Mutations in a minibinder designed against SoxY

SoxY is a sulfur oxidation protein from Pseudomonadota, and the sequence used here may represent one domain of it. The binding site spanned two strands, Met71–His75 and Glu84–Leu89, together with nearby loop residues and helical Arg79 and Ser80.

Target sequence: MAATQPALPELIARLTDGAVPVRGRITLEIPALVENGNSVDTRIVVECPMTEADHVRWIHLIAEKNPFPDMARFHLGPRSGRAEVATTLRLATSQKVTAVAALSTGSYLMSDADVVVTLSACIDGG

Starting 66-residue binder: RNLPPPLGLIKLTMPKKQPPQTFSIPDGNGKMIRFRADPKKKRLEVLSDDPYYTEEDLKKLFEVIN

Structure prediction before any mutation:
């Protein structure tokens, strides 16, 4: 039988301990169409003052159809100065890419984008 | 020279099974640091010069989990 990956809502709920993230204040910049899934330019920006009282604690990037959907956790704090991170994602196939951010205020933010990939990424180390 | 920001400003955690990826993160002083992280090999390669962080500093910000 084919292996079953957890659904995206379950992945998000695990990150947020069941809290429902809201849209807005987080921008996910990623091309809607790429030929090469091995290096997809991705940028995440959160609107946040980055003070002790109000800052981003972490950002997660999820590629739900990759073999390992939770790509990485970026840890930030008030002294990061800017709530901006970027990466070159490897996408196994066309899929929705989701960014989730945790705020020091206890709220969570999310944004997503559908990406069409015409040439699959090489995920297993190559 | 200016004192560098504390190492705890930015940290990256990656699952061990993720492939190598290139990252860009803020240095806390208006610039971005670029690096390639390989979680299987627990290696980090700095791809940009940063006046506030050495390669040794950046290696401490990279954590690999199972």
């Amino acid at each position: 039988m084919a292996a079953t990956q957890p659904a995206l809502p379950e992945l998000i709920a695990r990150l947020t301990d069941g809290a429902v993230p809201v849209r807005g204040r987080i921008t996910l910049e990623i091309p809607a169409l790429v030929e090469n899934g091995n290096s997809v330019d991705t940028r995440i920006v959160v609107e946040c003052p980055m003070t002790e009282a109000d800052h981003v604690r972490w950002i997660h990037l999820i590629a739900e159809k990759n073999p390992f959907p939770d790509m990485a956790r970026f840890h930030l704090g008030p002294r990061s100065g800017r709530a901006e991170v970027a990466t070159t994602l490897r996408l196994a196939t066309s899929q929705k890419v989701t960014a989730v951010a945790a705020l020091s205020t206890g709220s969570y933010l999310m944004s997503d984008a559908d990406v069409v990939v015409t040439l699959s990424a090489c995920i297993d180390g190559g | 020279r200016n004192l560098p920001p504390p190492l705890g400003l930015i940290k990256l955690t990656m699952p061990k099974k993720q492939p190598p990826q290139t990252f860009s993160i803020p240095d806390g002083n208006g610039k971005m640091i670029r690096f390639r992280a390989d979680p299987k090999k627990k290696r980090l390669e700095v791809l940009s010069d940063d006046p506030y962080y050495t390669e040794e500093d950046l290696k401490k910000l990279f954590e690999v989990i199972n």

All structures and binding outcomes below were predicted by computation, and none was measured. The starting binder paired two strands with those of the target through backbone hydrogen bonds. Each trial mutated the parent, meaning the best design up to that point, and was compared with it. Mutations always refer to the binder.

Trial 1. P6Y/Q18V changed two loop residues. Pro6 had rested against target Arg79, while Gln18 had hydrogen-bonded to the backbone of target Phe68 and Asp70 and leaned on Met71. Computed binding went down. Tyr6 only grazed Arg79, and Val18 kept the Met71 contact without the hydrogen bonds. Valine has no side-chain amide to make those bonds, which may explain part of the decline.

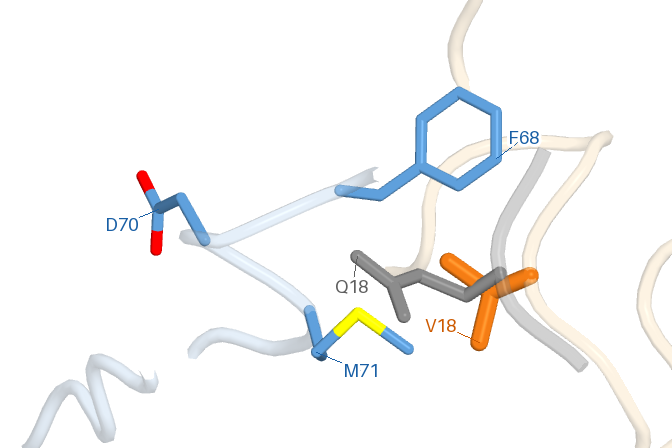
Q18V near Phe68, Asp70 and Met71, with the old side chain gray, the new one orange and target residues blue. Throughout, dashed lines are the polar contacts of just the one model drawn; the discussion ignores those that don't recur across predictions.

Trial 2. Q18Y/S24I replaced the same glutamine along with Ser24, a second-strand residue whose backbone paired with target Ala86. The variant ranked far worse. Ile24 retained the pairing and added packing on Ala86. Tyr18 lay against target Met71 and Arg90 but made neither backbone bond, and binder Thr22 stopped packing on target Thr88. The added nonpolar contact apparently could not offset these losses.

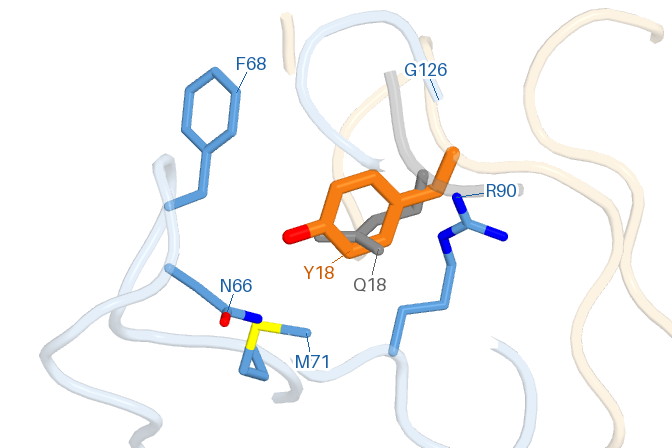
Q18Y near target Asn66, Phe68, Met71 and Arg90, with the old binder overlaid on the new pose.

Trial 3. P6W/I10N/P19E altered three loop positions. Pro6 had contacted target Arg79, Ile10 had brushed His75, and Pro19 had packed against Arg90. Computed binding fell sharply, and the binder could not be placed reliably. Removing two prolines may have loosened the loops, but no contacts were available to test this.

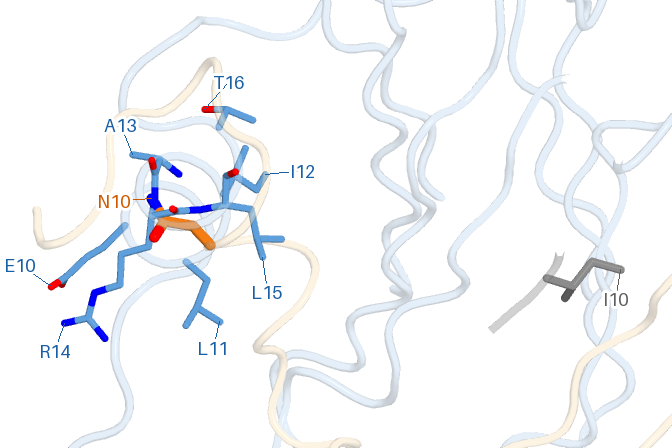
I10N superposed on the parent's pose, with target residues Glu10 through Thr16.

Trial 4. K11L/Q18Y/S24M combined mutations at Gln18 and Ser24 with one at loop residue Lys11, which had packed on target His75 and bonded to its backbone. This design ranked worse than the parent. Leu11 and Met24 preserved their backbone bonds, as expected for interactions that need no side chain. Tyr18 hydrogen-bonded to target Asn66 and packed on Phe68 and Met71, which seemed an inadequate substitute for glutamine's bonds to the target backbone.

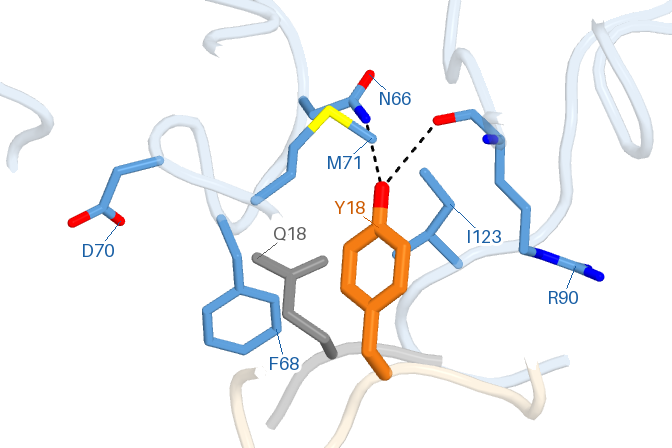
Q18Y with target Asn66, Phe68, Asp70, Met71 and Arg90.

Trial 5. L9I/K11R/M14E involved the first strand and the loop before it. Leu9 had lightly touched target His75, Leu76 and Ser80, Lys11 had paired with His75, and Met14 had skimmed Met71 and Ala72. Computed binding dropped steeply, leaving no trustworthy pose. M14E was the least conservative mutation, and a charge beside those nonpolar target residues was a plausible but unisolated cause.

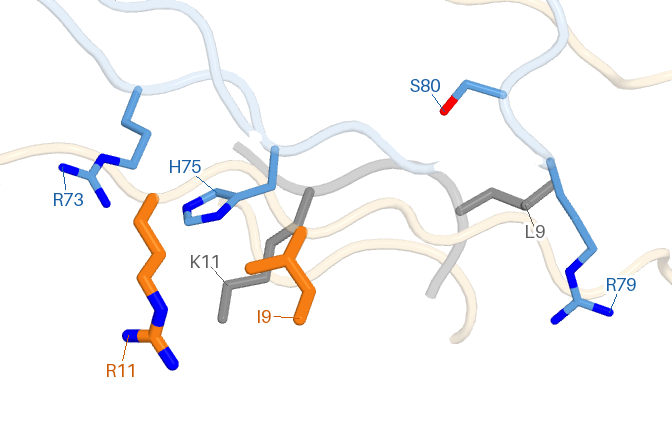
L9I/K11R superposed on the parent's pose, near target Arg73, His75, Arg79 and Ser80.

Trial 6. L9T/L12V shortened two leucines: Leu9, at the fringe of the site, and first-strand Leu12, which had packed against target Phe74. Computed binding went up, and the variant became the parent. Val12 still met Phe74, and Thr9 remained peripheral. Binder Ile10, Thr13 and Met14 gained packing on target Ser80, His75 and Ala72, respectively. Valine favors strand geometry and may have helped seat this segment, although the two mutations were not tested separately.

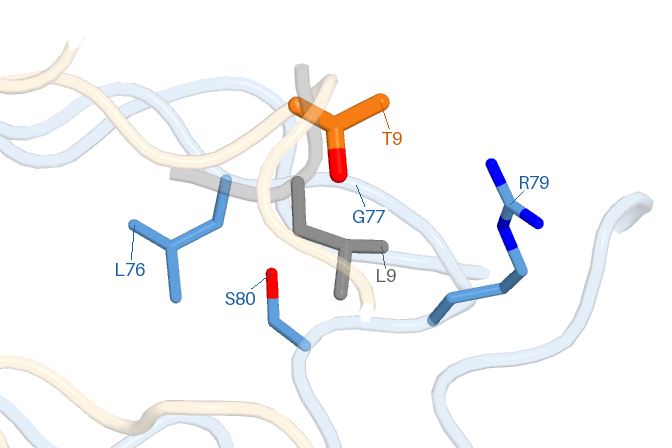
L9T beside target Leu76, Gly77, Arg79 and Ser80.

Trial 7. M14R/Q21L/F23W affected both interface strands. Met14 had packed on target Ala72, Gln21 had made only marginal contacts with Met71 and Thr87–Leu89, and Phe23 had sat against Ala72, Phe74 and Thr87. The result ranked far worse and had no dependable binding mode. Tryptophan may have been too large for the space between the target's strands, or arginine too polar beside Ala72.

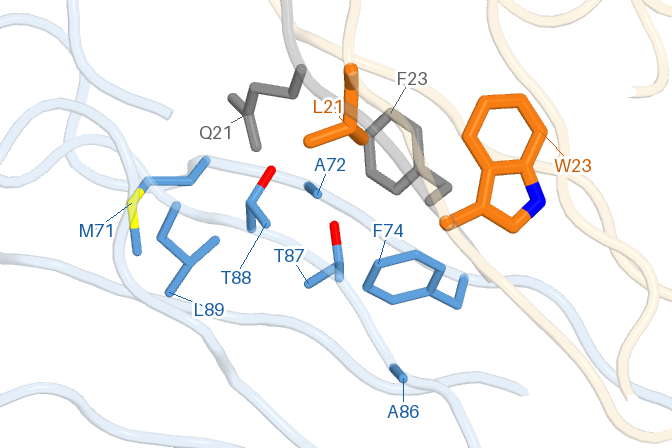
Q21L/F23W with target Met71, Ala72, Phe74 and Ala86–Leu89.

Trial 8. K17G/Q21N/F23A reduced three side chains: loop residue Lys17, which had lain against target Phe68, the lightly engaged Gln21, and Phe23. A large fall in computed binding followed, and the complex was uncertain. Alanine could not fill the space of a phenyl ring, so lost packing on target Phe74 was a likely contributor. Glycine may also have made the loop too flexible.

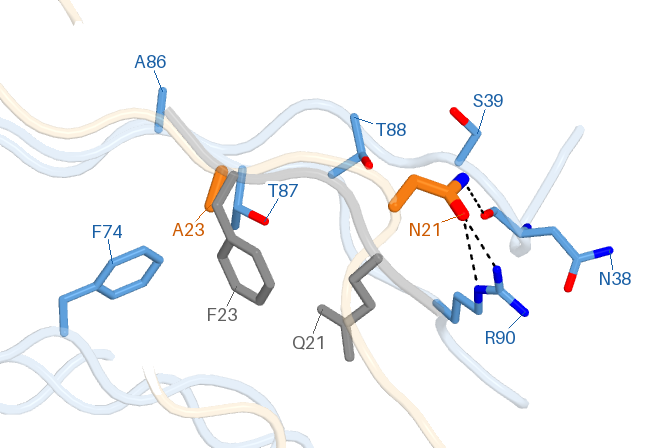
Q21N/F23A with target Phe74, Ala86, Thr87, Thr88 and Arg90.

Trial 9. K11I/F23E exchanged the lysine at target His75 for a branched hydrocarbon and the ring at Phe74 for an acid. The variant ranked far below the parent, with no credible docking. Burying a carboxylate against a nonpolar surface is costly, which made Glu23 the stronger suspect, though Ile11 could not be excluded.

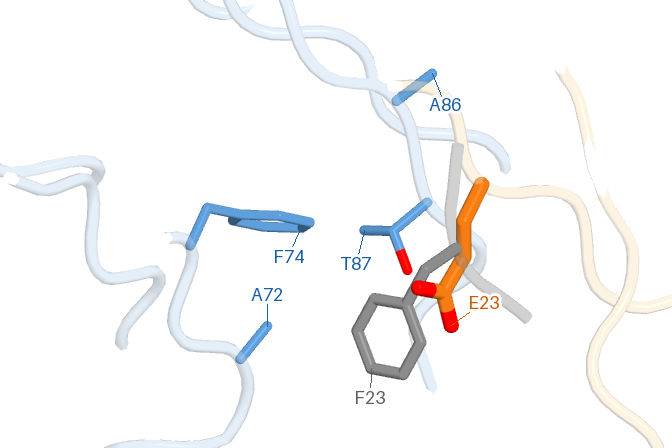
F23E beside target Ala72, Phe74, Ala86 and Thr87.

Trial 10. V12K/P26W replaced Val12, which had contacted target Phe74, and second-strand Pro26, which had rested on Ser80. Computed binding went down markedly, and the binder's position was unresolved. Lysine may have brought charge into the nonpolar patch around Phe74, while tryptophan may have crowded the target near Ser80.

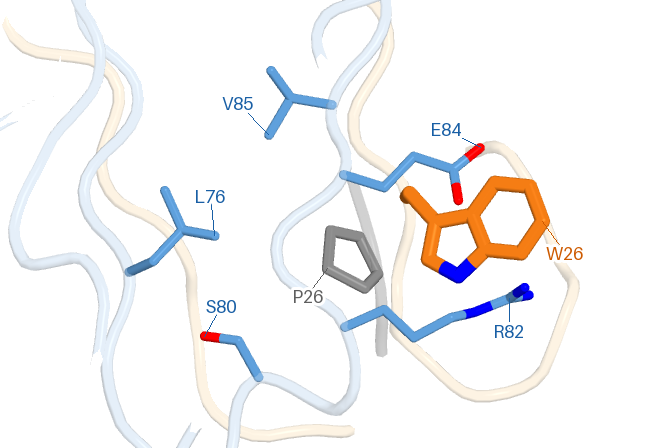
P26W near target Leu76, Ser80, Arg82, Glu84 and Val85.

Trial 11. P4Y/P6D/Q21M changed two loop prolines and a second-strand residue. Pro4 had made no persistent target contact, Pro6 had packed on target Arg79, and Gln21 had sat loosely near Met71. The design ranked better, and all three mutations were carried forward. Met21 packed against target Met71 and Ala72, whereas Tyr4 made no steady contact and Asp6 scarcely reached Arg79. A few contacts were lost elsewhere, including binder Ile10 on target Ser80. The flexible, nonpolar methionine offered the clearest explanation, but its contribution was not isolated.

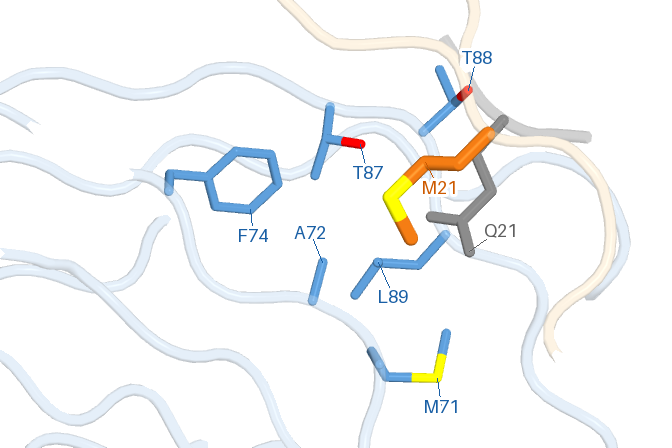
Q21M among target Met71, Ala72, Phe74 and Thr87–Leu89.

Trial 12. I10L/P15D/M21E mutated Ile10, first-strand Pro15 and Met21, which had packed on target His75, Asp70 and the Met71/Ala72 pair, respectively. The ranking was far worse, and no reliable complex emerged. Asp15 would have faced a like charge at Asp70, and Glu21 would have put an acid on a nonpolar patch. Either could have disfavored the interface.

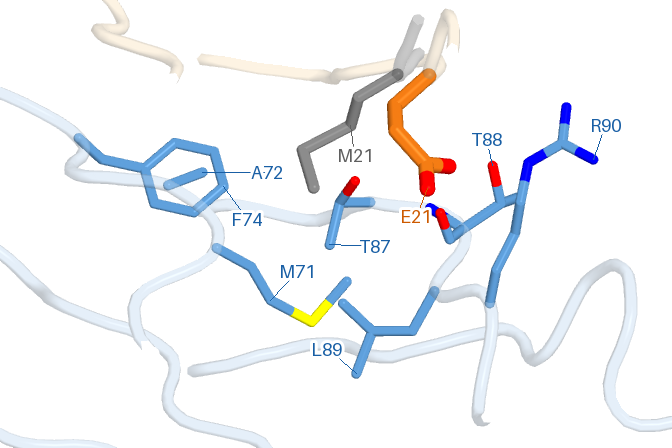
M21E with target Met71, Ala72, Phe74 and Thr87–Arg90.

Trial 13. T9G/G28S altered two loop residues. Thr9 had no lasting target contact in this parent, and Gly28 had just reached target Arg79, Ser80 and Gly81. Computed binding declined. Gly9 and Ser28 touched the target only faintly, while binder Met21 lost its packing on target Met71. The local contacts did not explain the result, although adding or removing glycine can change a loop's preferred shape.

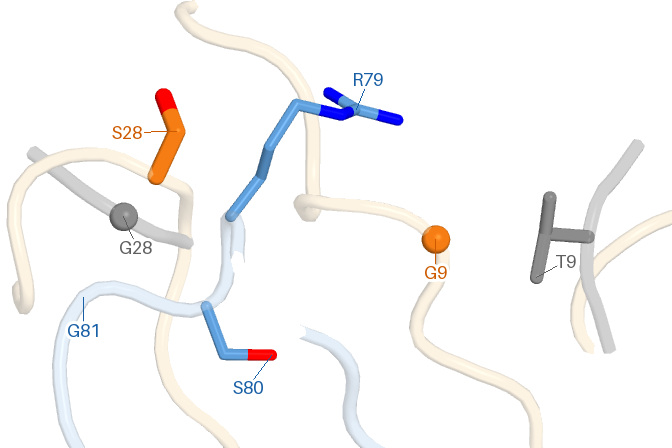
T9G/G28S near target Arg79, Ser80 and Gly81.

Trial 14. T13I/P26I placed an isoleucine in each interface strand. Thr13 had paired with the backbone of target Arg73 and hydrogen-bonded to His75, and Pro26 had packed on Ser80 and Arg82. The variant ranked worse. Ile13 kept the pairing but traded the His75 bond for packing. Ile26 and binder Asp27 formed new backbone bonds with target Gly81, and Ile26 packed on Glu84, which binder Met32 no longer did. Losing the threonine hydroxyl or the proline's rigidity may have outweighed the new bonds.

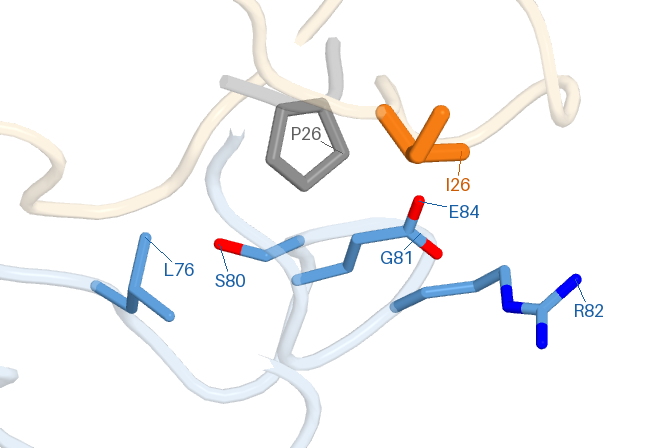
P26I with target Leu76, Ser80, Gly81, Arg82 and Glu84.

Trial 15. D6E/K17E/Q18I changed three loop residues. Asp6 had grazed target Arg79, Lys17 had packed on Phe68, and Gln18 had bonded to the backbone of Phe68 and Asp70. Computed binding went down. Glu6 had no steady contact, and Glu17 and Ile18 both lay against Phe68, but the hydrogen bonds were gone. Binder Pro15 and Met21 also lost their packing, suggesting that Gln18 helped hold this region against the target.

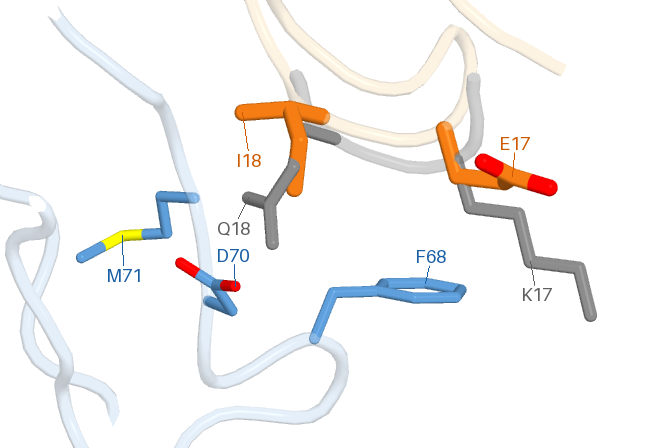
K17E/Q18I beside target Phe68, Asp70 and Met71.

Trial 16. K11S/V12Q/F23M replaced Lys11, backbone-paired with target His75, and Val12 and Phe23, which had both packed on Phe74. The design ranked much worse and could not be docked with confidence. A polar glutamine and a flexible methionine probably covered Phe74 less well than valine and an aromatic ring.

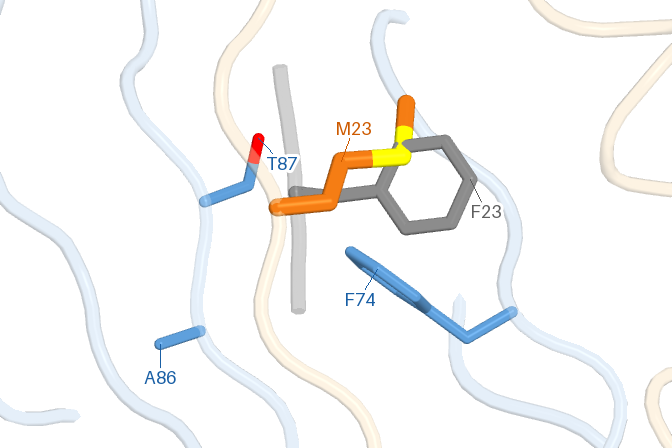
F23M near target Phe74, Ala86 and Thr87.

The best design was that of trial 11, carrying P4Y/P6D/L9T/L12V/Q21M. It ranked far better than the starting binder, and its interface was predicted with confidence.

Final binder: RNLYPDLGTIKVTMPKKQPPMTFSIPDGNGKMIRFRADPKKKRLEVLSDDPYYTEEDLKKLFEVIN

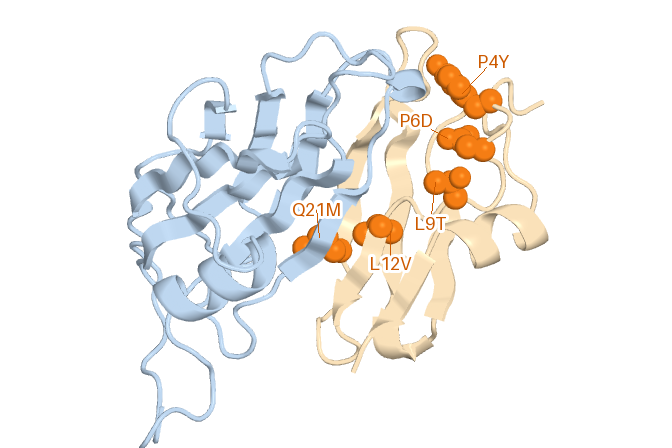
The final complex, with the target pale blue, the binder pale orange and side chains that differ from the start as orange spheres.

Overall, the predictions favored a binder that paired with both target strands: Lys11 and Thr13 with target His75 and Arg73, and Thr22 and Ser24 with target Thr88 and Ala86. Between these strands they favored nonpolar side chains, with a compact valine at binder position 12 and phenylalanine at 23 against target Phe74, and methionines at 14 and 21 against Ala72, the latter also reaching Met71. The preferred polar contacts came from binder Gln18, bonded to the backbone of target Phe68 and Asp70, and Thr13, bonded to His75. Binder Pro15, Pro19 and Pro26 supplied packing at the margins.

The predictions argued against charged residues at binder positions 12, 14, 21 and 23, and against exchanging Gln18 for a hydrophobic or aromatic residue. Every variant that replaced Phe23 ranked far worse, and extra contacts elsewhere did not guarantee higher computed binding. Because every trial combined mutations, these preferences remained inferences about the individual positions.